The target is an NAD(P)-binding domain-containing protein from Dothideomycetes fungi, or possibly just one domain of it.

Target sequence: MSAPTQQPTIAFIGATGGATIPALASALLANHHCTALARNPSKLRDLLIDGRKVPAALVDSHLTIVGGSASSAAAMRALLAAPHAGPKALVSFIVSGIGSLPKMQLNPLKPVTLQDPHVCETAVNTATEALRGLLAEGYRAPGAADGRPAMVVISTTGVSRIARDVPVACMPGYHWLLAVPHVDKRAMEDRVVAATKGADATLRGFVAVRPSLLIDGEGKGLASVKVGWEGAEKGADGAPGPAIGYAITREDVGAWIWEEAVLKNDKWANKCVSLTY

Starting minibinder: MEEFYKFLDNFPGLSPEQRAYIRSEGEEVYEKLKKKLGPDADKPSNLRKILRFLIIRALQMIFYFMHIN

Structure prediction before any mutation:
Amino acid sequence: MSAPTQQPTIAFIGATGGATIPALASALLANHHCTALARNPSKLRDLLIDGRKVPAALVDSHLTIVGGSASSAAAMRALLAAPHAGPKALVSFIVSGIGSLPKMQLNPLKPVTLQDPHVCETAVNTATEALRGLLAEGYRAPGAADGRPAMVVISTTGVSRIARDVPVACMPGYHWLLAVPHVDKRAMEDRVVAATKGADATLRGFVAVRPSLLIDGEGKGLASVKVGWEGAEKGADGAPGPAIGYAITREDVGAWIWEEAVLKNDKWANKCVSLTY
Amino acid sequence: MEEFYKFLDNFPGLSPEQRAYIRSEGEEVYEKLKKKLGPDADKPSNLRKILRFLIIRALQMIFYFMHIN
């Protein structure tokens, strides 16, 4: 005999990204209801069916794709509601792997920038403001004691304020070349942490996933992934510090997000977790 | 520009979409550099400098793809 267990509903932001889509595909294959924000809904559907081999029937029955921008309050509100989980239900988890395409510049001091250098922060802000409104209307995440969802964000190595989290050989390139995305990723982390604090918190907790340089290809498996972590602030007891390495596949990052950050969220709650080979 | 395209075509690990995107960004920068150099842009020494610039920027762009996506 086992008690009925409601499976959590998971919202995805940036779901077409190679580090995010493996987690969405895994959730669907495990029969979770999901929502996903996509500017191009048909592209996401095709990537899941043709690229990830998720059965079309499962995509149609378990995935709600919300068309729109991560800056749209209306789209974010639609994303975060989970009507399959009951009246006034919120999703239980939010996974954001949103990013912006790079742009070449003539300026040698900033040779590359992003088309939207604030996209990561904006997604968190828009999501948390939509959550504030939904919570005020009585929406609650099922299975959470305080009724608030947890949020997983894909950040990066190179943003730690506490410890060195990149190889020494990479330090000049990380600090100079990647400054633009690091500002956005730090702001994103700060916003998600702030959303977990105080009486007006909209999230019950966060996980900041900080992969090293992302490569494509077949994953090596989670046993090959080095995992380190630190707290959002100094002084986290028992923290082993960041794992240091050069690269990790997008496939293994997505697998780790599903298998660990979502399925074992309690283990990783409120940690900034570095992942690398 | 043909040398730049050959560099991108021979660079391992780029998806067709990434390759097309970097080509398009490179074409835009090429036109800006030609406009800044004016008639001198067609001098062989300046064409070599432009190629070098585009290759360096493409490498920097590829590095960004490894970081963001």

The site includes a largely hydrophobic stretch of strand and loop from target L101 to Q115, a helical patch around L177, L178 and H182, and the segment from L213 to D216. Target R250 and a glycine-rich loop near the N terminus complete it. The binder docks through its second and third helices and its tail. It has 69 residues, so higher numbers always belong to the target, and I flag lower-numbered target residues as they come up. All structures and binding effects here are computed, not measured.

## Candidate 1: R57Y

Binder R57, on helix 3, lies against target M104 and P111 and hydrogen-bonds to the backbone of Q105 and L106. R57Y leaves the predicted hold on the target looser than in the starting design, which remains the running best. Tyrosine keeps the packing and the Q105 bond but misses L106, as F53 now does too. Weaker anchoring of this loop is the likely cost.

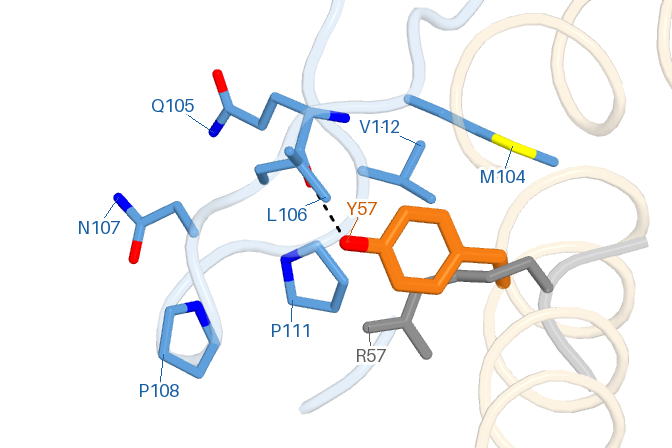
R57Y beside target M104, Q105, L106 and P111, with the old side chain gray, the new one orange and target residues blue. Dashes in these pictures mark polar contacts in a single prediction; only those that persist from model to model count as bonds in the text.

## Candidate 2: L33I/M66F/H67G

Binder L33 touches L106, M66 rests on L213, and H67 hydrogen-bonds to T156 and H182 while contacting L178 and P181. Introduce L33I/M66F/H67G and what you get is a steep decline in predicted binding. I33 and F66 preserve the old contacts, with F66 adding I215, but G67 makes no lasting contact. I suspect the emptied site, or glycine's poor helix propensity, although no mutation is isolated.

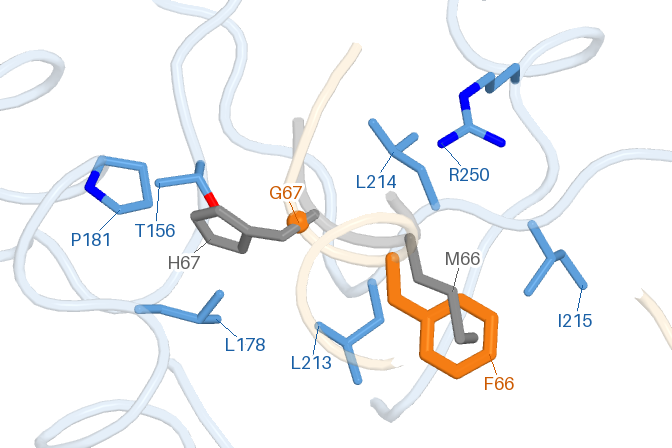
M66F and H67G near target T156, L178, P181, L213 and I215.

## Candidate 3: E28D/Y64A

Binder E28 forms a salt bridge with K103. Y64 sits among P102, V112, L114, L177, L178 and P181, bonding to the backbone of V112 and L177. The modelled interaction between the target and the E28D/Y64A variant is essentially unaffected, and the starting design stays. Yet D28 loses the bridge and A64 reaches only P102. The contacts do not explain this tolerance.

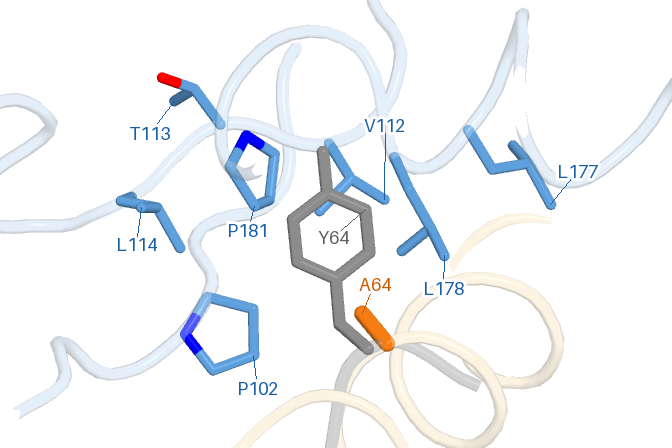
Y64A among target P102, V112, L114, L177, L178 and P181.

## Candidate 4: E25I/A58N

On helix 2, binder E25 pairs with K103 and bonds to the backbone of M104, a residue that A58 on helix 3 only grazes. E25I/A58N leaves the computed hold far looser than the running best's. The binder cannot be placed reliably, so there are no new contacts to read. Isoleucine cannot replace glutamate's polar bonds, and asparagine may disturb helix 3; either could be responsible.

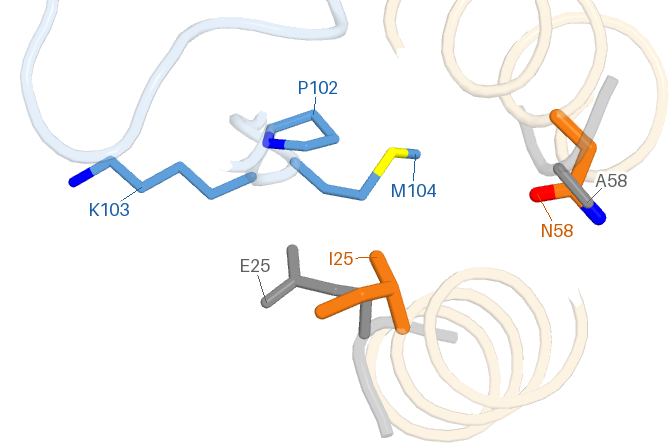
E25I and A58N beside target P102, K103 and M104.

## Candidate 5: E17K/N69S

Binder E17 brushes target K43, and the terminal N69 bonds through its backbone to R250. Introduce E17K/N69S and you get no real shift in predicted binding, so neither is kept. S69 bonds to the backbone of target G18, A19 and G97 and touches I154, while K17 brings a like charge near target K43. The effects may cancel, or both may be small.

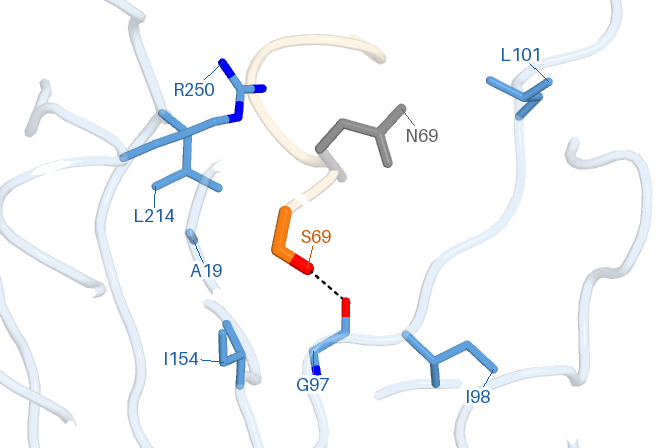
N69S near target A19, G97, I154 and R250.

## Candidate 6: Y21N/V29K/Q60M

Binder Y21 covers L101 and P102, bonding to Q115 and the P102 backbone. V29 touches M104, and Q60 meets P111 and L177. The predicted interaction with the Y21N/V29K/Q60M variant suffers badly, and no dependable docking arrangement emerges. Losing the aromatic ring or putting a charge beside M104 could each hurt, but I cannot apportion the damage.

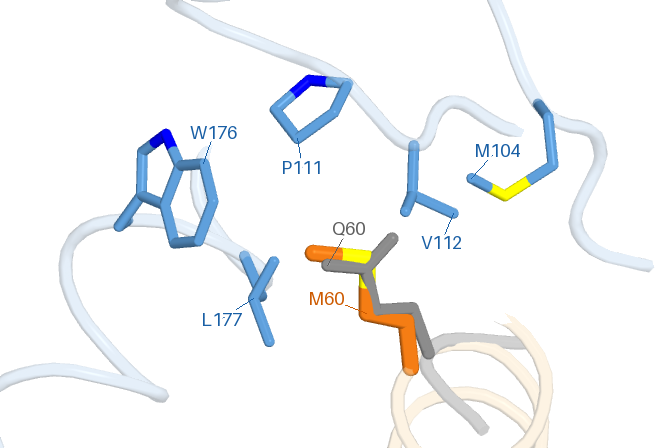
Q60M beside target P111, V112, W176 and L177.

## Candidate 7: Q18R/H67N

Binder Q18, on helix 2, has no stable partner, while H67 ends helix 3 bonded to T156 and H182. Q18R/H67N leaves the predicted hold tighter, and this becomes the running best. R18 forms a salt bridge with D216 and lies against R250 despite their like charges. N67 keeps histidine's hydrogen bonds but gives up P181. The new bridge is a plausible source of the gain, though the mutations arrive together.

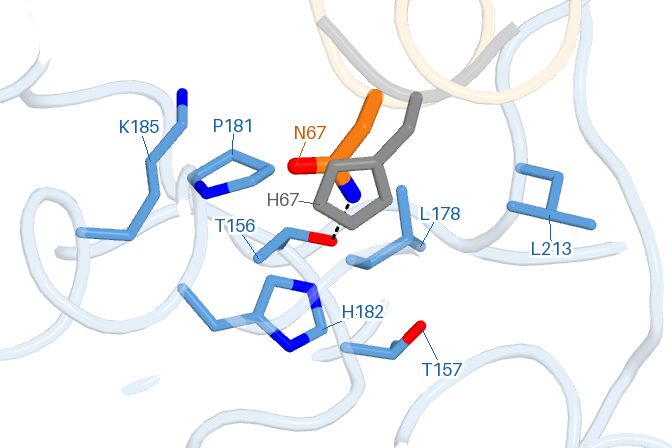
H67N among target T156, L178, P181 and H182.

## Candidate 8: Y21D/M61I/I68V

Binder Y21 lies over L101 and P102, M61 nestles among P102, M104 and V112, and the I68 backbone bonds to R250. Introduce Y21D/M61I/I68V and computed binding declines sharply. I61 and V68 retain those contacts, but D21 scarcely reaches L101, and the bridge from R18 to D216 disappears. A short carboxylate seems a poor cover for this hydrophobic patch, although the other mutations may contribute.

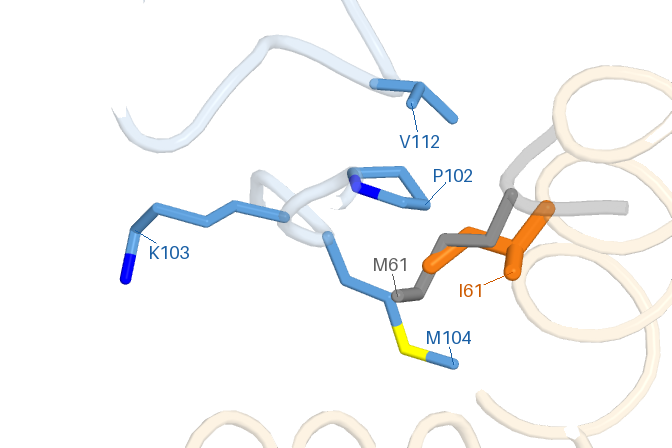
M61I against target P102, K103, M104 and V112.

## Candidate 9: V29M

Binder V29, on helix 2, contacts only M104. The modelled interaction with the V29M variant is about unchanged, so valine stays. The longer methionine extends to Q105 and L106, while elsewhere N67 loses its bond to H182. Extra surface contact apparently brings no net benefit here.

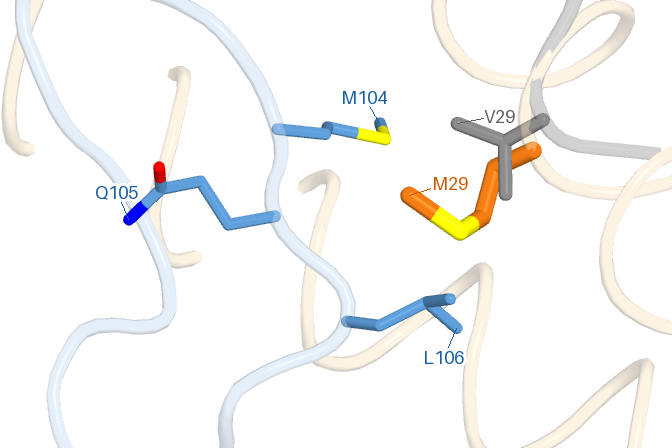
V29M alongside target M104, Q105 and L106.

## Candidate 10: N67H

Binder N67 bonds to T156 and H182 and touches L178. N67H, which restores histidine while keeping R18, leaves the expected hold as it was, and the running best keeps asparagine. Histidine makes the same hydrogen bonds and regains P181. Either polar side chain seems to serve, which points to Q18R as the useful part of candidate 7.

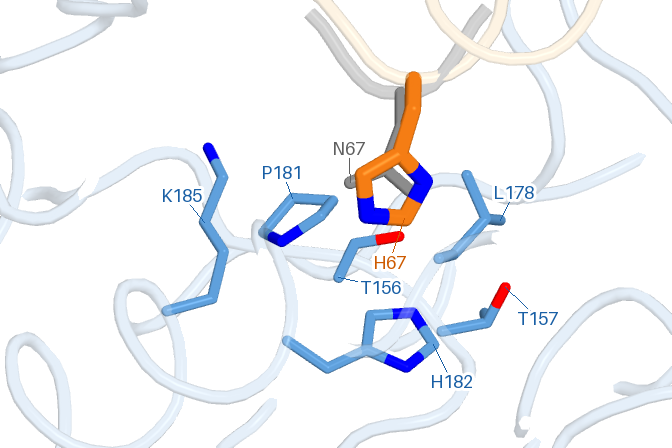
N67H near target T156, L178, P181 and H182.

## Candidate 11: R57Q

Binder R57 still spans M104 and P111 and bonds to the backbone of Q105 and L106. Introduce R57Q and what you get is an improvement in predicted binding, which is carried forward. Glutamine retains the packing and the Q105 bond, and bonds to the P111 backbone in place of L106. Nearby, F53 picks up P108 and P111, and Q60 bonds to the L177 backbone. The shorter, neutral amide may let helix 3 settle closer to the target.

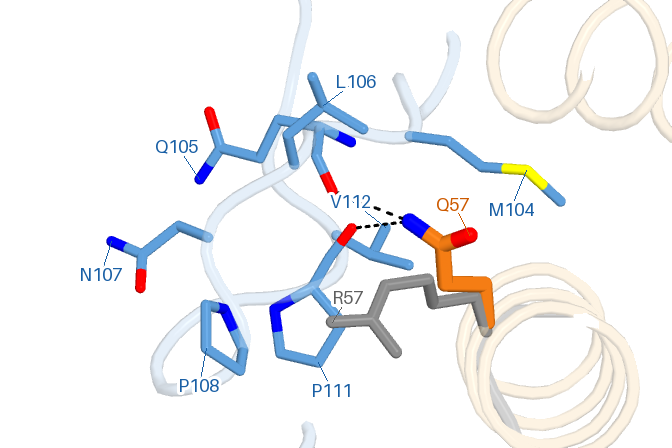
R57Q beside target M104, Q105, L106, P108 and P111.

## Candidate 12: Q57N

Binder Q57 links the backbones of Q105 and P111, and Q57N shortens it by one methylene. The computed interaction with this variant suffers greatly. Asparagine contacts M104, P111 and V112, but the backbone hydrogen bonds are gone. Taken with arginine and tyrosine, this suggests that position 57 depends on bonding across the loop: tyrosine manages it only in part, and asparagine falls short.

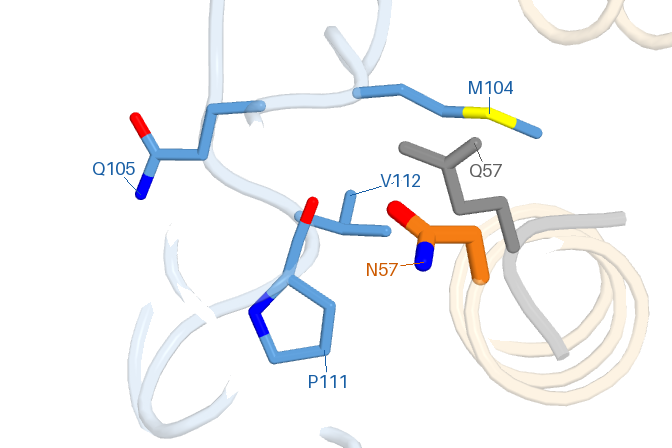
Q57N among target M104, Q105, P111 and V112.

## Candidate 13: M61N

Binder M61, on helix 3, fits against P102, K103, M104 and V112. M61N leaves the predicted hold much looser than the running best's. Asparagine keeps only P102 and M104, and new contacts from binder G13 and S15 to D216 do not compensate. The likely problem is a short polar group that underfills a greasy hollow and sheds water without gaining hydrogen bonds to the target.

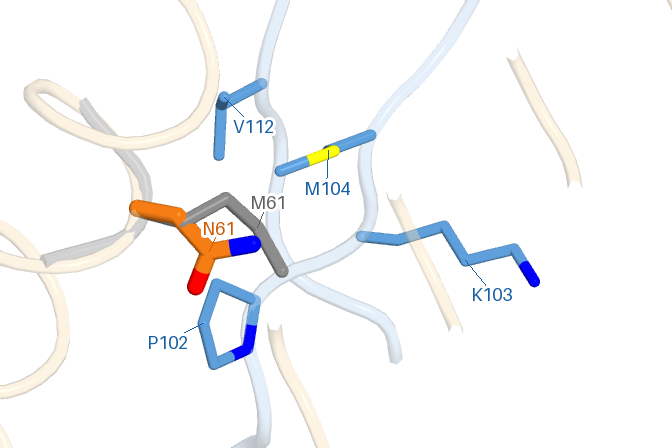
M61N against target P102, K103, M104 and V112.

## Candidate 14: V29M/L51D/F63I

Binder V29 touches M104. On helix 3, L51 has no regular target contact and F63 leans on L177 and L213. Introduce V29M/L51D/F63I and predicted binding improves, so all three join the running best. M29 again adds Q105 and L106, I63 switches to L178, and D51 stays off the interface. V29M alone was neutral in an earlier background, so the gain may come from the other mutations or from the combination.

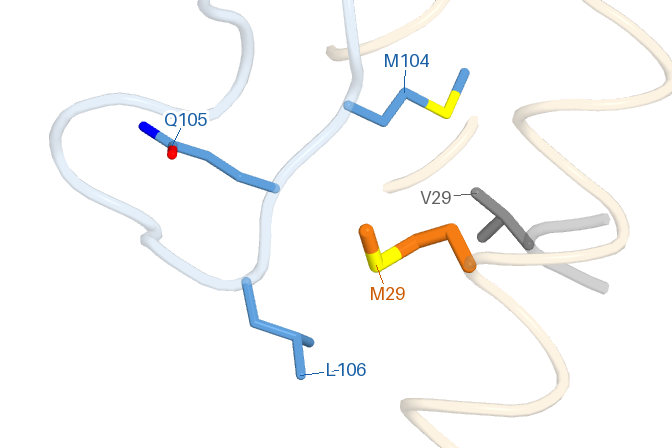
V29M next to target M104, Q105 and L106.

## Candidate 15: M66L/N69Q

Binder M66 rests on L213 and pairs backbone to backbone with L214. N69 now hydrogen-bonds to target G14, G18, A19, T20 and G97. The modelled interaction with the M66L/N69Q variant is effectively unaffected, and neither mutation is adopted. Leucine reproduces methionine's contacts, while Q69 keeps the bonds to target G18 and G97 and adds packing with I154. The tail's exact bonding pattern seems to matter little.

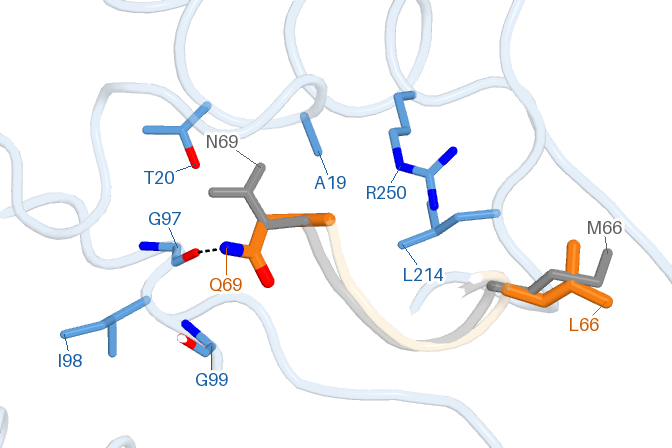
N69Q and M66L near target A19, T20, G97, L214 and R250.

## Candidate 16: Y21E

Binder Y21 still covers L101 and P102 and bonds to Q115 and the P102 backbone. Y21E leaves the computed hold looser. Glutamate only skims L101, F65 loses that residue, and the bridge between E25 and K103 breaks. This single mutation agrees with the candidates carrying asparagine or aspartate here: the tyrosine probably provides packing that smaller polar groups cannot.

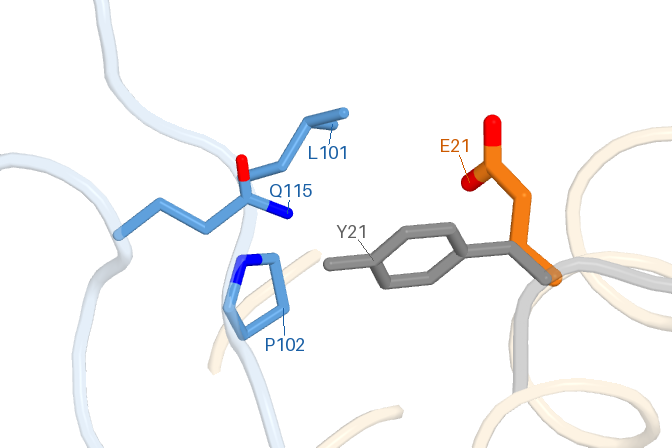
Y21E beside target L101, P102 and Q115.

## Candidate 17: R18Q/N67H

Binder R18 pairs with D216, close to R250, while N67 bonds to T156 and touches L178. Introduce R18Q/N67H, undoing candidate 7, and you get no appreciable shift in predicted binding; the running best stands. Q18 loses the bridge, and H67 lies against T156, L178, P181 and K185. Broader packing and relief of the repulsion with R250 may offset the loss, or the bridge may matter less in this background.

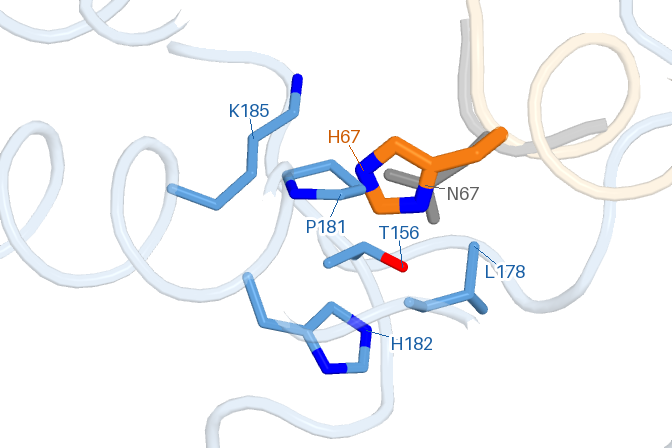
N67H among target T156, L178, P181 and K185.

## The resulting design

The overall best is candidate 14, which carries Q18R/V29M/L51D/R57Q/F63I/H67N. It is predicted to bind far better than the starting design, with a confidently modelled interface.

Final sequence: MEEFYKFLDNFPGLSPERRAYIRSEGEEMYEKLKKKLGPDADKPSNLRKIDRFLIIQALQMIIYFMNIN

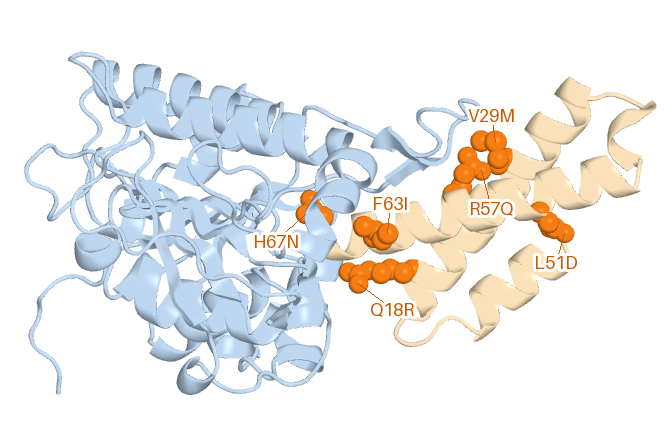
The whole final complex, with the target pale blue, the binder pale orange and side chains that differ from the start as orange spheres.

The predictions favor a binder that grips the target's L101 to Q115 stretch, with the clearest evidence at binder positions 21, 57 and 61. They favor tyrosine at 21 to cover L101 and P102, glutamine at 57 to bond to the backbone of Q105 and P111, and a long hydrophobic side chain such as methionine at 61. Less certainly, because the evidence rests largely on combined mutations, they favor glutamate at 25 opposite K103, valine or methionine at 29, and asparagine or histidine at 67 near T156.

Arginine at 18 appears useful in one background and dispensable in another, and D51 and I63 are supported only as part of a group. Positions 28, 64, 66 and 69 tolerate the substitutions tried, even where contacts look extensive. To preserve predicted binding, avoid small polar or acidic residues at 21, asparagine or tyrosine at 57, a short polar residue at 61, and probably glycine at 67.